# Reading an antibody interface on the toxin RelE

An asparagine projects from a helix of the bacterial addiction module toxin RelE, offering hydrogen bonds amid exposed leucines. The binder facing it is an antibody Fv, with VH and VL each numbered sequentially. However reasonable they seem, the structures and binding effects described here are computed rather than measured.

Target: MSRVREIVRSTQFKRDFKKISASGRYSVSDFLEVVNLLAHDIPLPQKNRDHALTGEWKGFRECHIKPDWLLIYEKPQGQLILVLARTGSHSELF

Starting design: VH: QITLKESGPTLVKPTQTLTLTCTVSGFSLTDHQVHWIRQPPGKALEWLGVIFDWGYINYNAAFMSRLTITKDNSKNQVVLTMNNMDPVDTATYYCARNGGFFGILGYWGQGTLVTVSS VL: DIQMTQSPSSLSASVGDRVTITCKASQDIMRAVAWYQQKPGKAPKLLIYDASKRFTGVPDRFSGSGYGTDFTFTISSLQPEDIATYFCQQYSLFPFTFGQGTKLEIK

Folding the sequences together gives this model.
Amino acid sequence: MSRVREIVRSTQFKRDFKKISASGRYSVSDFLEVVNLLAHDIPLPQKNRDHALTGEWKGFRECHIKPDWLLIYEKPQGQLILVLARTGSHSELF
Amino acid sequence: QITLKESGPTLVKPTQTLTLTCTVSGFSLTDHQVHWIRQPPGKALEWLGVIFDWGYINYNAAFMSRLTITKDNSKNQVVLTMNNMDPVDTATYYCARNGGFFGILGYWGQGTLVTVSS
Amino acid sequence: DIQMTQSPSSLSASVGDRVTITCKASQDIMRAVAWYQQKPGKAPKLLIYDASKRFTGVPDRFSGSGYGTDFTFTISSLQPEDIATYFCQQYSLFPFTFGQGTKLEIK
């Protein structure tokens, strides 16, 4: 039985994504590769440097689509969803 | 020059297992993902699955109960195995490499027609 | 699964005509659409990706546009060698899915 998480994009993520998409610097396909892995619960390869966040982001995770293209996401306990919270450069998000 | 070539039997009887080999050249399987796609005569393409450069596999759920994809990086080979073949599985089978980006199929093998009949 | 509904299913046009083919996705796929040309007995050939970008070696007469669910593929001036079936493909979410195709003929 195939299980795939429903993708939920926050309002701020939608704004973030429009901004980085408009730059023309990065390919949407790189983002989709990572999102597909996450939605299907496939472990991210080491290059994506996936890790848990702490502090105000406790419960969220961060991975690198590219070295300076970050994705902050959450897989809430007990739900089959993937929440895309933020995306952008390190300086834009932190 | 990037090439992919599918090889294997062209005629299979119902209930038999199909094994197809995709032999690649001009790139390394450690650097690129390979997809399997089929096309029943006169019908739309059907995506079967992908094997990633690092070895992980994602199957189309419609086929995953009888489908296996493996690879041997040193032999430049990706292998599709499909159990319990049926006449509806008659199709041209392709392997394809991504076109430098996820999800776009930029380089295709010529395809091999597999007919499933008694 | 994301369905890709392509229209028209077949089309006949003259050399020099502008040809337009559409695809509609069953859910928002942003720009994650590719377009392929397939000639009889041959493998598909990638023409357009990311809704509007031409793949390497693809002539300028081929173009694409769209965002979200509605996508358009255009041949600006039809040539005799463009006789083929054309397919859209989504790559937003596995499993990848393809439109049923548009068979293009030249009268």

Each round modifies the parent, meaning the best design so far, and is compared with it.

## The flanks and center of the site

Round 1 changes VH asparagine 58 to valine and VL arginine 31 to leucine. The asparagine rests on target Ile42, while the arginine grazes target Ser21 and Val28. Predicted affinity is essentially unchanged, so the parent stays. Leu31 settles against Val28 but Val58 only brushes Ile42, and gain and loss may cancel.

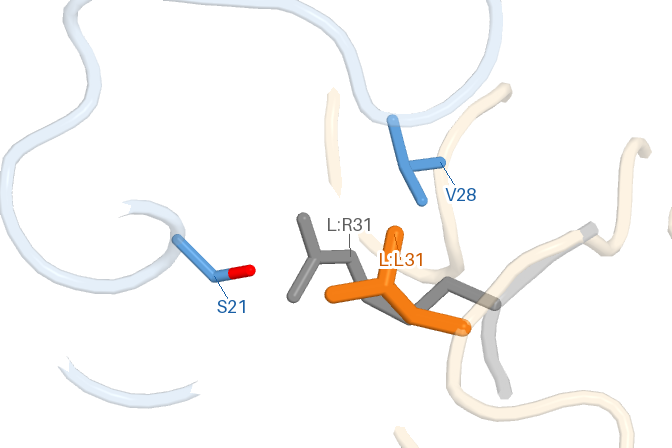
VL arginine 31 (gray) to leucine (orange), with target Ser21 and Val28 (blue). The close-ups each come from a single predicted structure, whose polar contacts are dashed; some don't hold up in repeat predictions, and the text doesn't count them.

Round 2 changes VH phenylalanine 102 to lysine and VL serine 92 to leucine. The CDR-H3 ring lies across target Ser29, Leu32, Glu33 and Asn36, and the serine's backbone hydrogen-bonds to Asn36. The pair is strongly disfavored by the calculation. No reliable binding pose emerges, leaving no contacts to explain why.

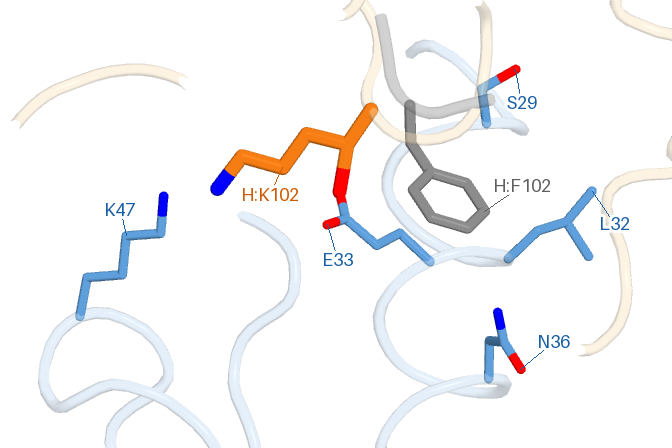
VH phenylalanine 102 to lysine, with target Ser29, Leu32, Glu33 and Asn36.

Round 3 changes VH phenylalanine 102 to glycine, removing that same ring, and VL alanine 32 to glycine, where the alanine skims target Leu32. This design scores far above the parent and replaces it. The Gly102 backbone hydrogen-bonds to target Asp30, while VL Asp50 gains a bond to target Ser27. VL Met30 and Arg31 now lean on target Arg9 and Val28, respectively. Less bulk may let the loops seat better, though neither glycine can be credited alone.

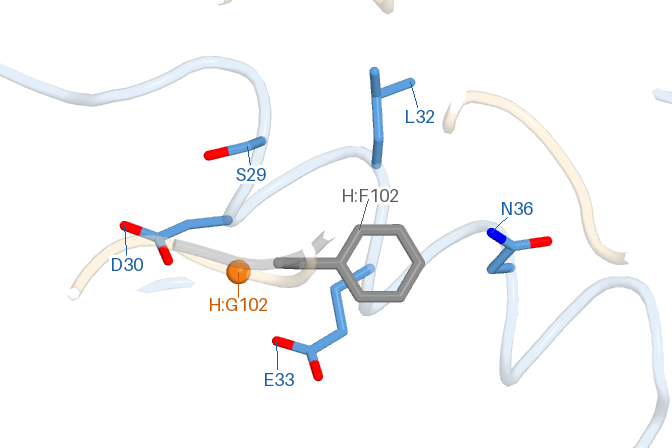
VH phenylalanine 102 to glycine, with target Ser29, Asp30, Leu32, Glu33 and Asn36.

Round 4 changes VH asparagine 58 to leucine and VL serine 92 to glutamate. Asn58 contacts target Ile42; Ser92 touches target Leu32 and bonds to Asn36. Predicted affinity is much lower. Glu92 keeps the backbone bond and forms a salt bridge with target Arg9, but Leu58 leaves Ile42 and VL Met30 loses target Phe31. The new ion pair may not repay the lost packing.

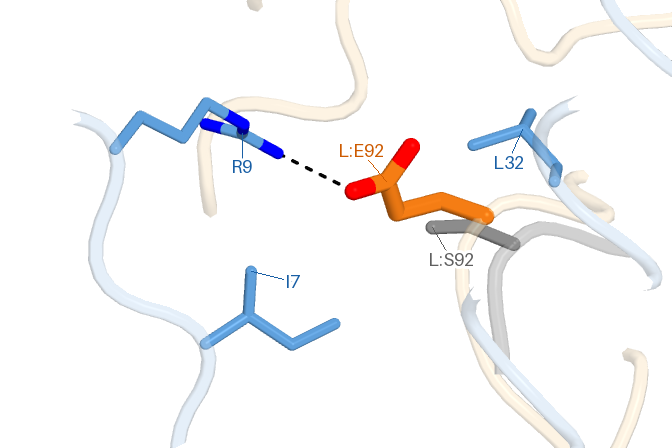
VL serine 92 to glutamate, with target Ile7, Arg9 and Leu32.

## Around target Ser27 to Asp30

Round 5 changes VH glycine 102 to aspartate, at the position whose backbone bonds to target Asp30. The variant scores far below the parent and cannot be placed with confidence. An acid near target Asp30 and Glu33 would probably be repelled, and a side chain may also crowd the loop.

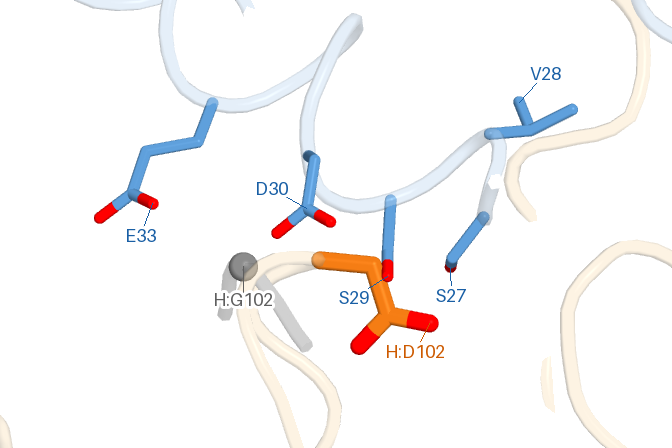
VH glycine 102 to aspartate, overlaid on the parent's pose with target Ser29, Asp30 and Glu33.

Round 6 changes VL arginine 31 to lysine and VL aspartate 50 to lysine. Both originals touch target Val28, and Asp50 also hydrogen-bonds to target Ser27 and the backbone of Val28 and Ser29. The calculation heavily disfavors the pair and finds no dependable pose. Lysine cannot accept hydrogen bonds as a carboxylate does, which makes position 50 the likelier cause.

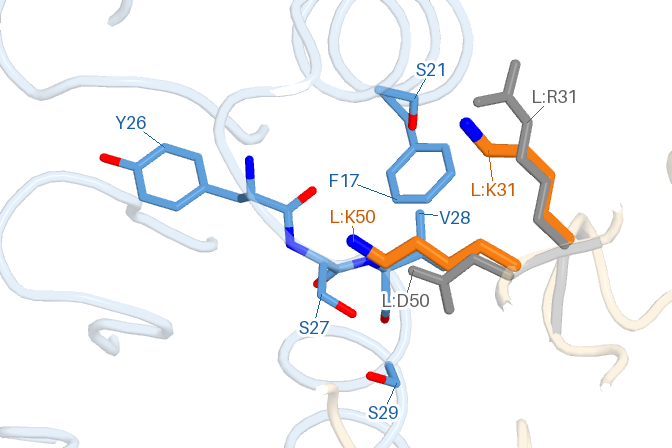
VL arginine 31 and aspartate 50 to lysine, overlaid on the parent's pose with target Ser27, Val28 and Ser29.

Round 7 changes VH tyrosine 56 to asparagine and VH phenylalanine 101 to isoleucine. These rings cover target Ile42 and Ser27, respectively. Predicted affinity is far lower, and the binding geometry is uncertain. Removing broad aromatic surfaces plausibly loosens both sides of the site.

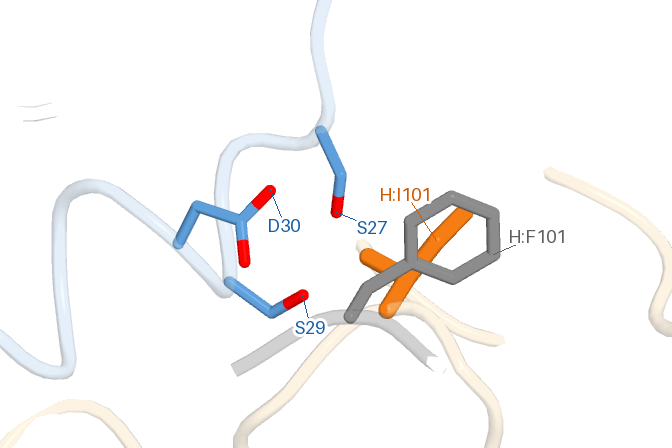
VH phenylalanine 101 to isoleucine, overlaid on the parent's pose with target Ser27, Ser29 and Asp30.

## The hydrophobic patches and the helix between them

Round 8 changes VL serine 92 to leucine by itself. This CDR-L3 serine sits against target Leu32, its backbone bonded to Asn36. The change is favored by the calculation and joins the parent. Leu92 gives up those contacts to reach target Ile7, while VL Met30 picks up Leu32 and VL Leu93 meets Asn36. Covering a nonpolar strand residue probably outweighs the lost bond. This also points to lysine as the trouble in round 2, although that parent differed.

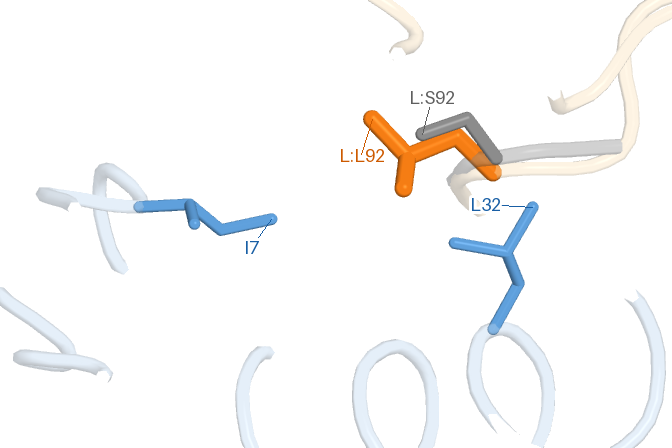
VL serine 92 to leucine, with target Ile7 and Leu32.

Round 9 changes VH tyrosine 56 to isoleucine, replacing the CDR-H2 ring on target Ile42. The result scores well below the parent. Ile56 hardly reaches Ile42, even as VH Asn58 moves against it. Hydrophobicity alone seems insufficient without the ring's reach and flat face, consistent with round 7.

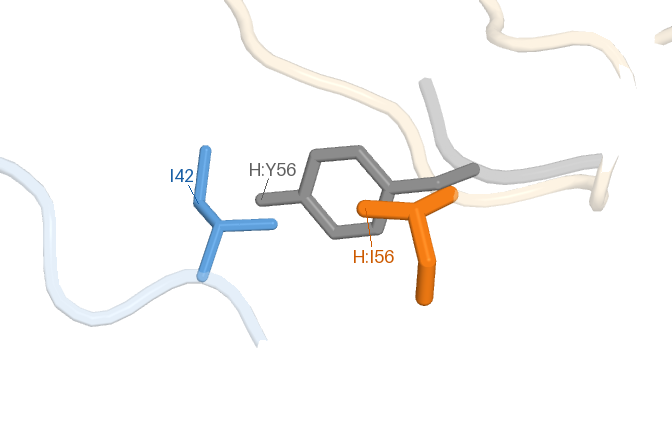
VH tyrosine 56 to isoleucine, with target Ile42.

Round 10 changes VH glycine 102 to arginine, again where the backbone bonds to target Asp30. Predicted affinity is sharply lower. The backbone bond shifts to target Ser29, and the side chain forms a salt bridge with target Glu33 while approaching the target's positively charged Lys47. Repulsion may contribute, but since aspartate also fares badly, limited room or a need for glycine's flexibility explains more.

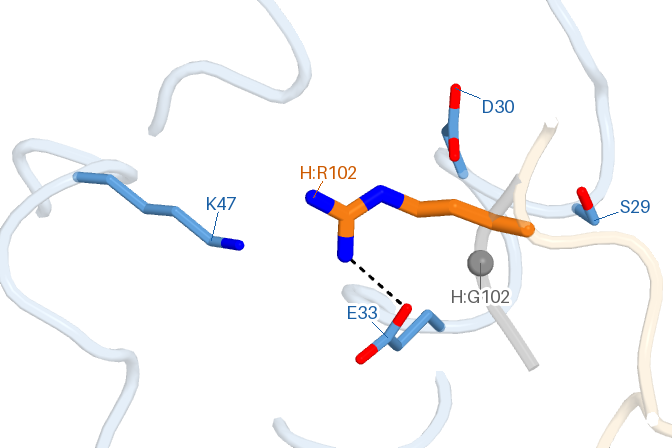
VH glycine 102 to arginine, with target Ser29, Asp30, Glu33 and Lys47.

Round 11 changes VH tryptophan 54 to glutamate. The indole spans target Leu37 and Pro45. The calculation disfavors this by a wide margin. Glu54 retains only Pro45, and a smaller, charged group is presumably a poor cover for this nonpolar patch.

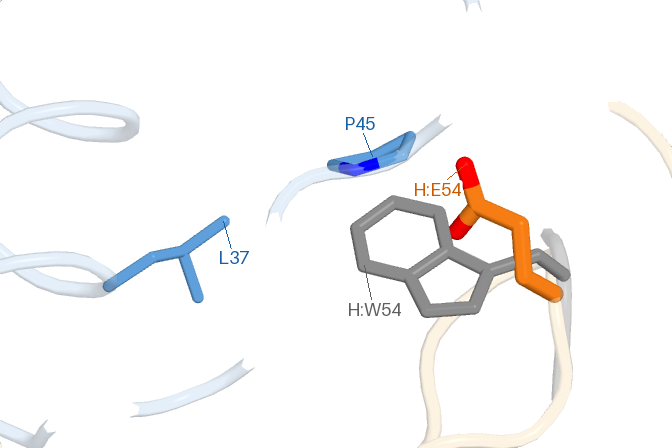
VH tryptophan 54 to glutamate, with target Leu37 and Pro45.

Round 12 changes VH glycine 103 to leucine and VL leucine 92 to valine. Gly103 lightly touches target Ser29 and Glu33, while Leu92 covers target Ile7. The pair scores far below the parent. Leu103 presses on target Glu33 and Asn36 and bonds through its backbone to Ser29. Val92 trades Ile7 for the contacts serine once made, and VL Tyr67 loses its hydrogen bond to target Arg9. Added bulk in CDR-H3, shorter reach in CDR-L3, or both may draw VL off the strand.

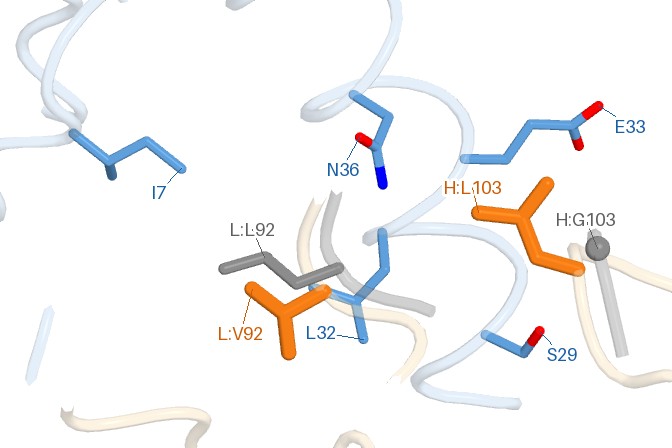
VH glycine 103 to leucine and VL leucine 92 to valine, with target Ile7, Leu32, Glu33 and Asn36.

Round 13 changes VH phenylalanine 52 to asparagine and VL leucine 93 to phenylalanine. Phe52 lies on target Glu33 and Leu37, and Leu93 on target Val4 and Asn36. Predicted affinity is much lower, with no trustworthy pose. Lost packing in VH or crowding in VL could be responsible.

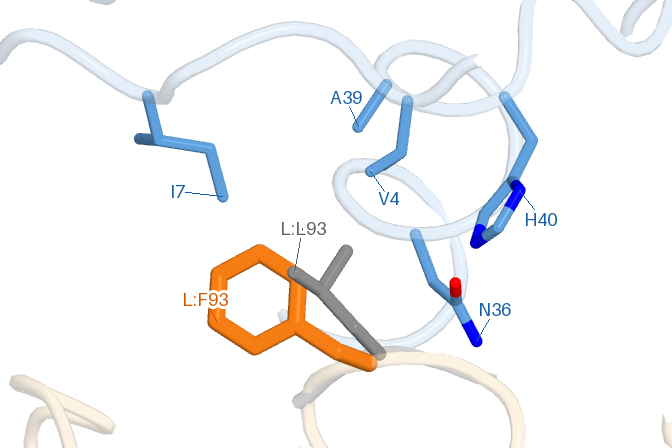
VL leucine 93 to phenylalanine, overlaid on the parent's pose with target Val4, Ile7 and Asn36.

## The VL loops and their VH neighbors

Round 14 changes VL aspartate 50 to tyrosine and VL phenylalanine 94 to isoleucine. Asp50 hydrogen-bonds along target Ser27 to Ser29; Phe94 contacts target Asn36 and His40, with a backbone bond to the former. The variant is strongly disfavored by the calculation, and its placement is unresolved. Tyrosine probably cannot reproduce the compact carboxylate's bonds, though losing the Phe94 ring may also matter.

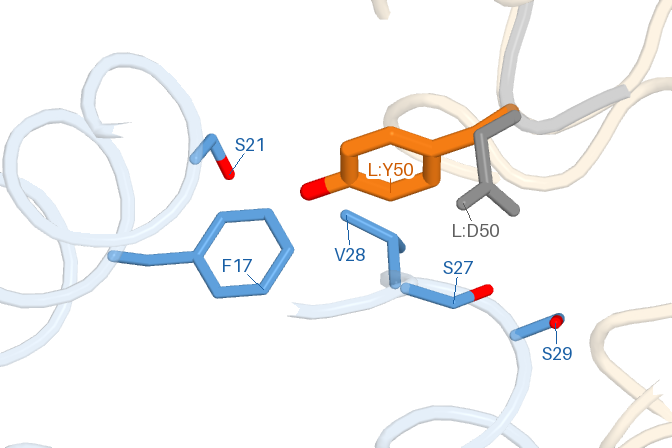
VL aspartate 50 to tyrosine, overlaid on the parent's pose with target Ser27, Val28 and Ser29.

Round 15 changes VH glycine 103 to histidine and VL aspartate 50 to tyrosine. The glycine skirts target Ser29 and Glu33, beside the stretch Asp50 holds. This design scores far below the parent, with no convincing pose. Suspicion falls again on losing Asp50, but histidine could equally crowd the helix.

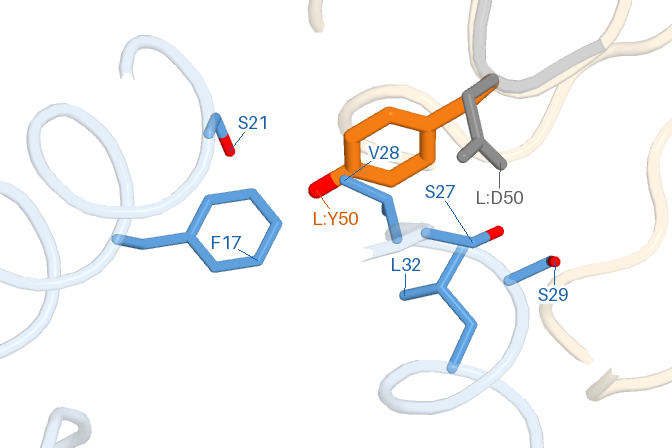
VL aspartate 50 to tyrosine, overlaid on the parent's pose with target Ser27, Val28, Ser29 and Leu32.

Round 16 changes VH asparagine 58 to valine and VL arginine 31 to leucine. In this parent, Asn58 only grazes target Ile42, and Arg31 rests on target Ser21 and Val28. Predicted affinity is higher, and both changes are kept. Leu31 nestles against the target's nonpolar Phe17 and Val28, while Val58 remains marginal. VL Leu92 gains a backbone bond to target Asn36, and VL Met30 loses target Leu32. The same pair is neutral in round 1, suggesting that the intervening changes leave leucine better placed, or leave less to lose at position 58.

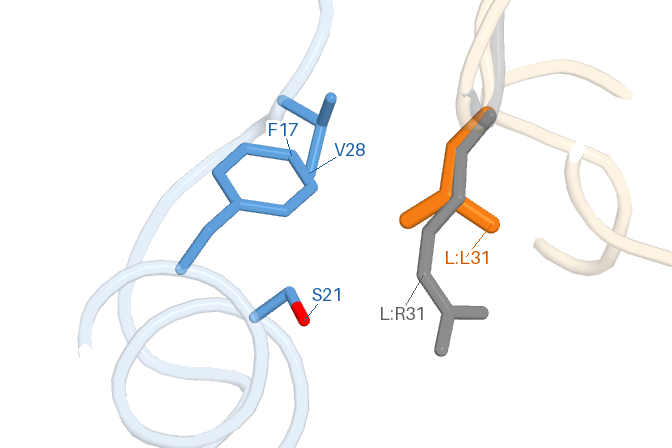
VL arginine 31 to leucine, with target Phe17, Ser21 and Val28.

## The whole interface

The round 16 design is the best overall, with a confidently modelled interface and predicted affinity far higher than at the start. It carries VH Val58 and Gly102 with VL Leu31, Gly32 and Leu92.

Final design: VH: QITLKESGPTLVKPTQTLTLTCTVSGFSLTDHQVHWIRQPPGKALEWLGVIFDWGYIVYNAAFMSRLTITKDNSKNQVVLTMNNMDPVDTATYYCARNGGFGGILGYWGQGTLVTVSS VL: DIQMTQSPSSLSASVGDRVTITCKASQDIMLGVAWYQQKPGKAPKLLIYDASKRFTGVPDRFSGSGYGTDFTFTISSLQPEDIATYFCQQYLLFPFTFGQGTKLEIK

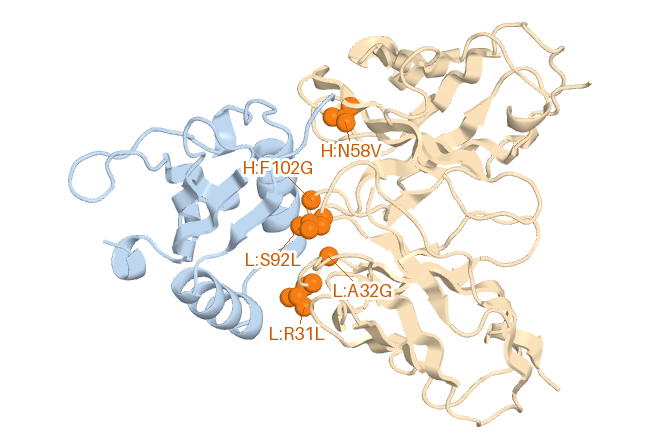
The final complex, with the target pale blue, the binder pale orange and side chains that differ from the start as orange spheres.

The predictions favor large aromatics over the target's nonpolar patches, most clearly VH Trp54 on Leu37 and Pro45, and VH Tyr56 on Ile42. They also favor VL Leu92 reaching target Ile7. Support for VH Phe52 and Phe101 and for VL Leu31, Leu93 and Phe94 comes only from paired changes.

Against the helix, the preferred designs keep glycine at VH 102 and 103, whose backbones bond to target Asp30 and Glu33. They also retain a short hydrogen-bond acceptor, VL Asp50, facing target Ser27 to Ser29, and CDR-L3 backbone bonds to target Asn36.

By these predictions, avoid bulk or charge at the CDR-H3 glycines, smaller replacements for the aromatic rings, and salt bridges gained at the expense of a close fit.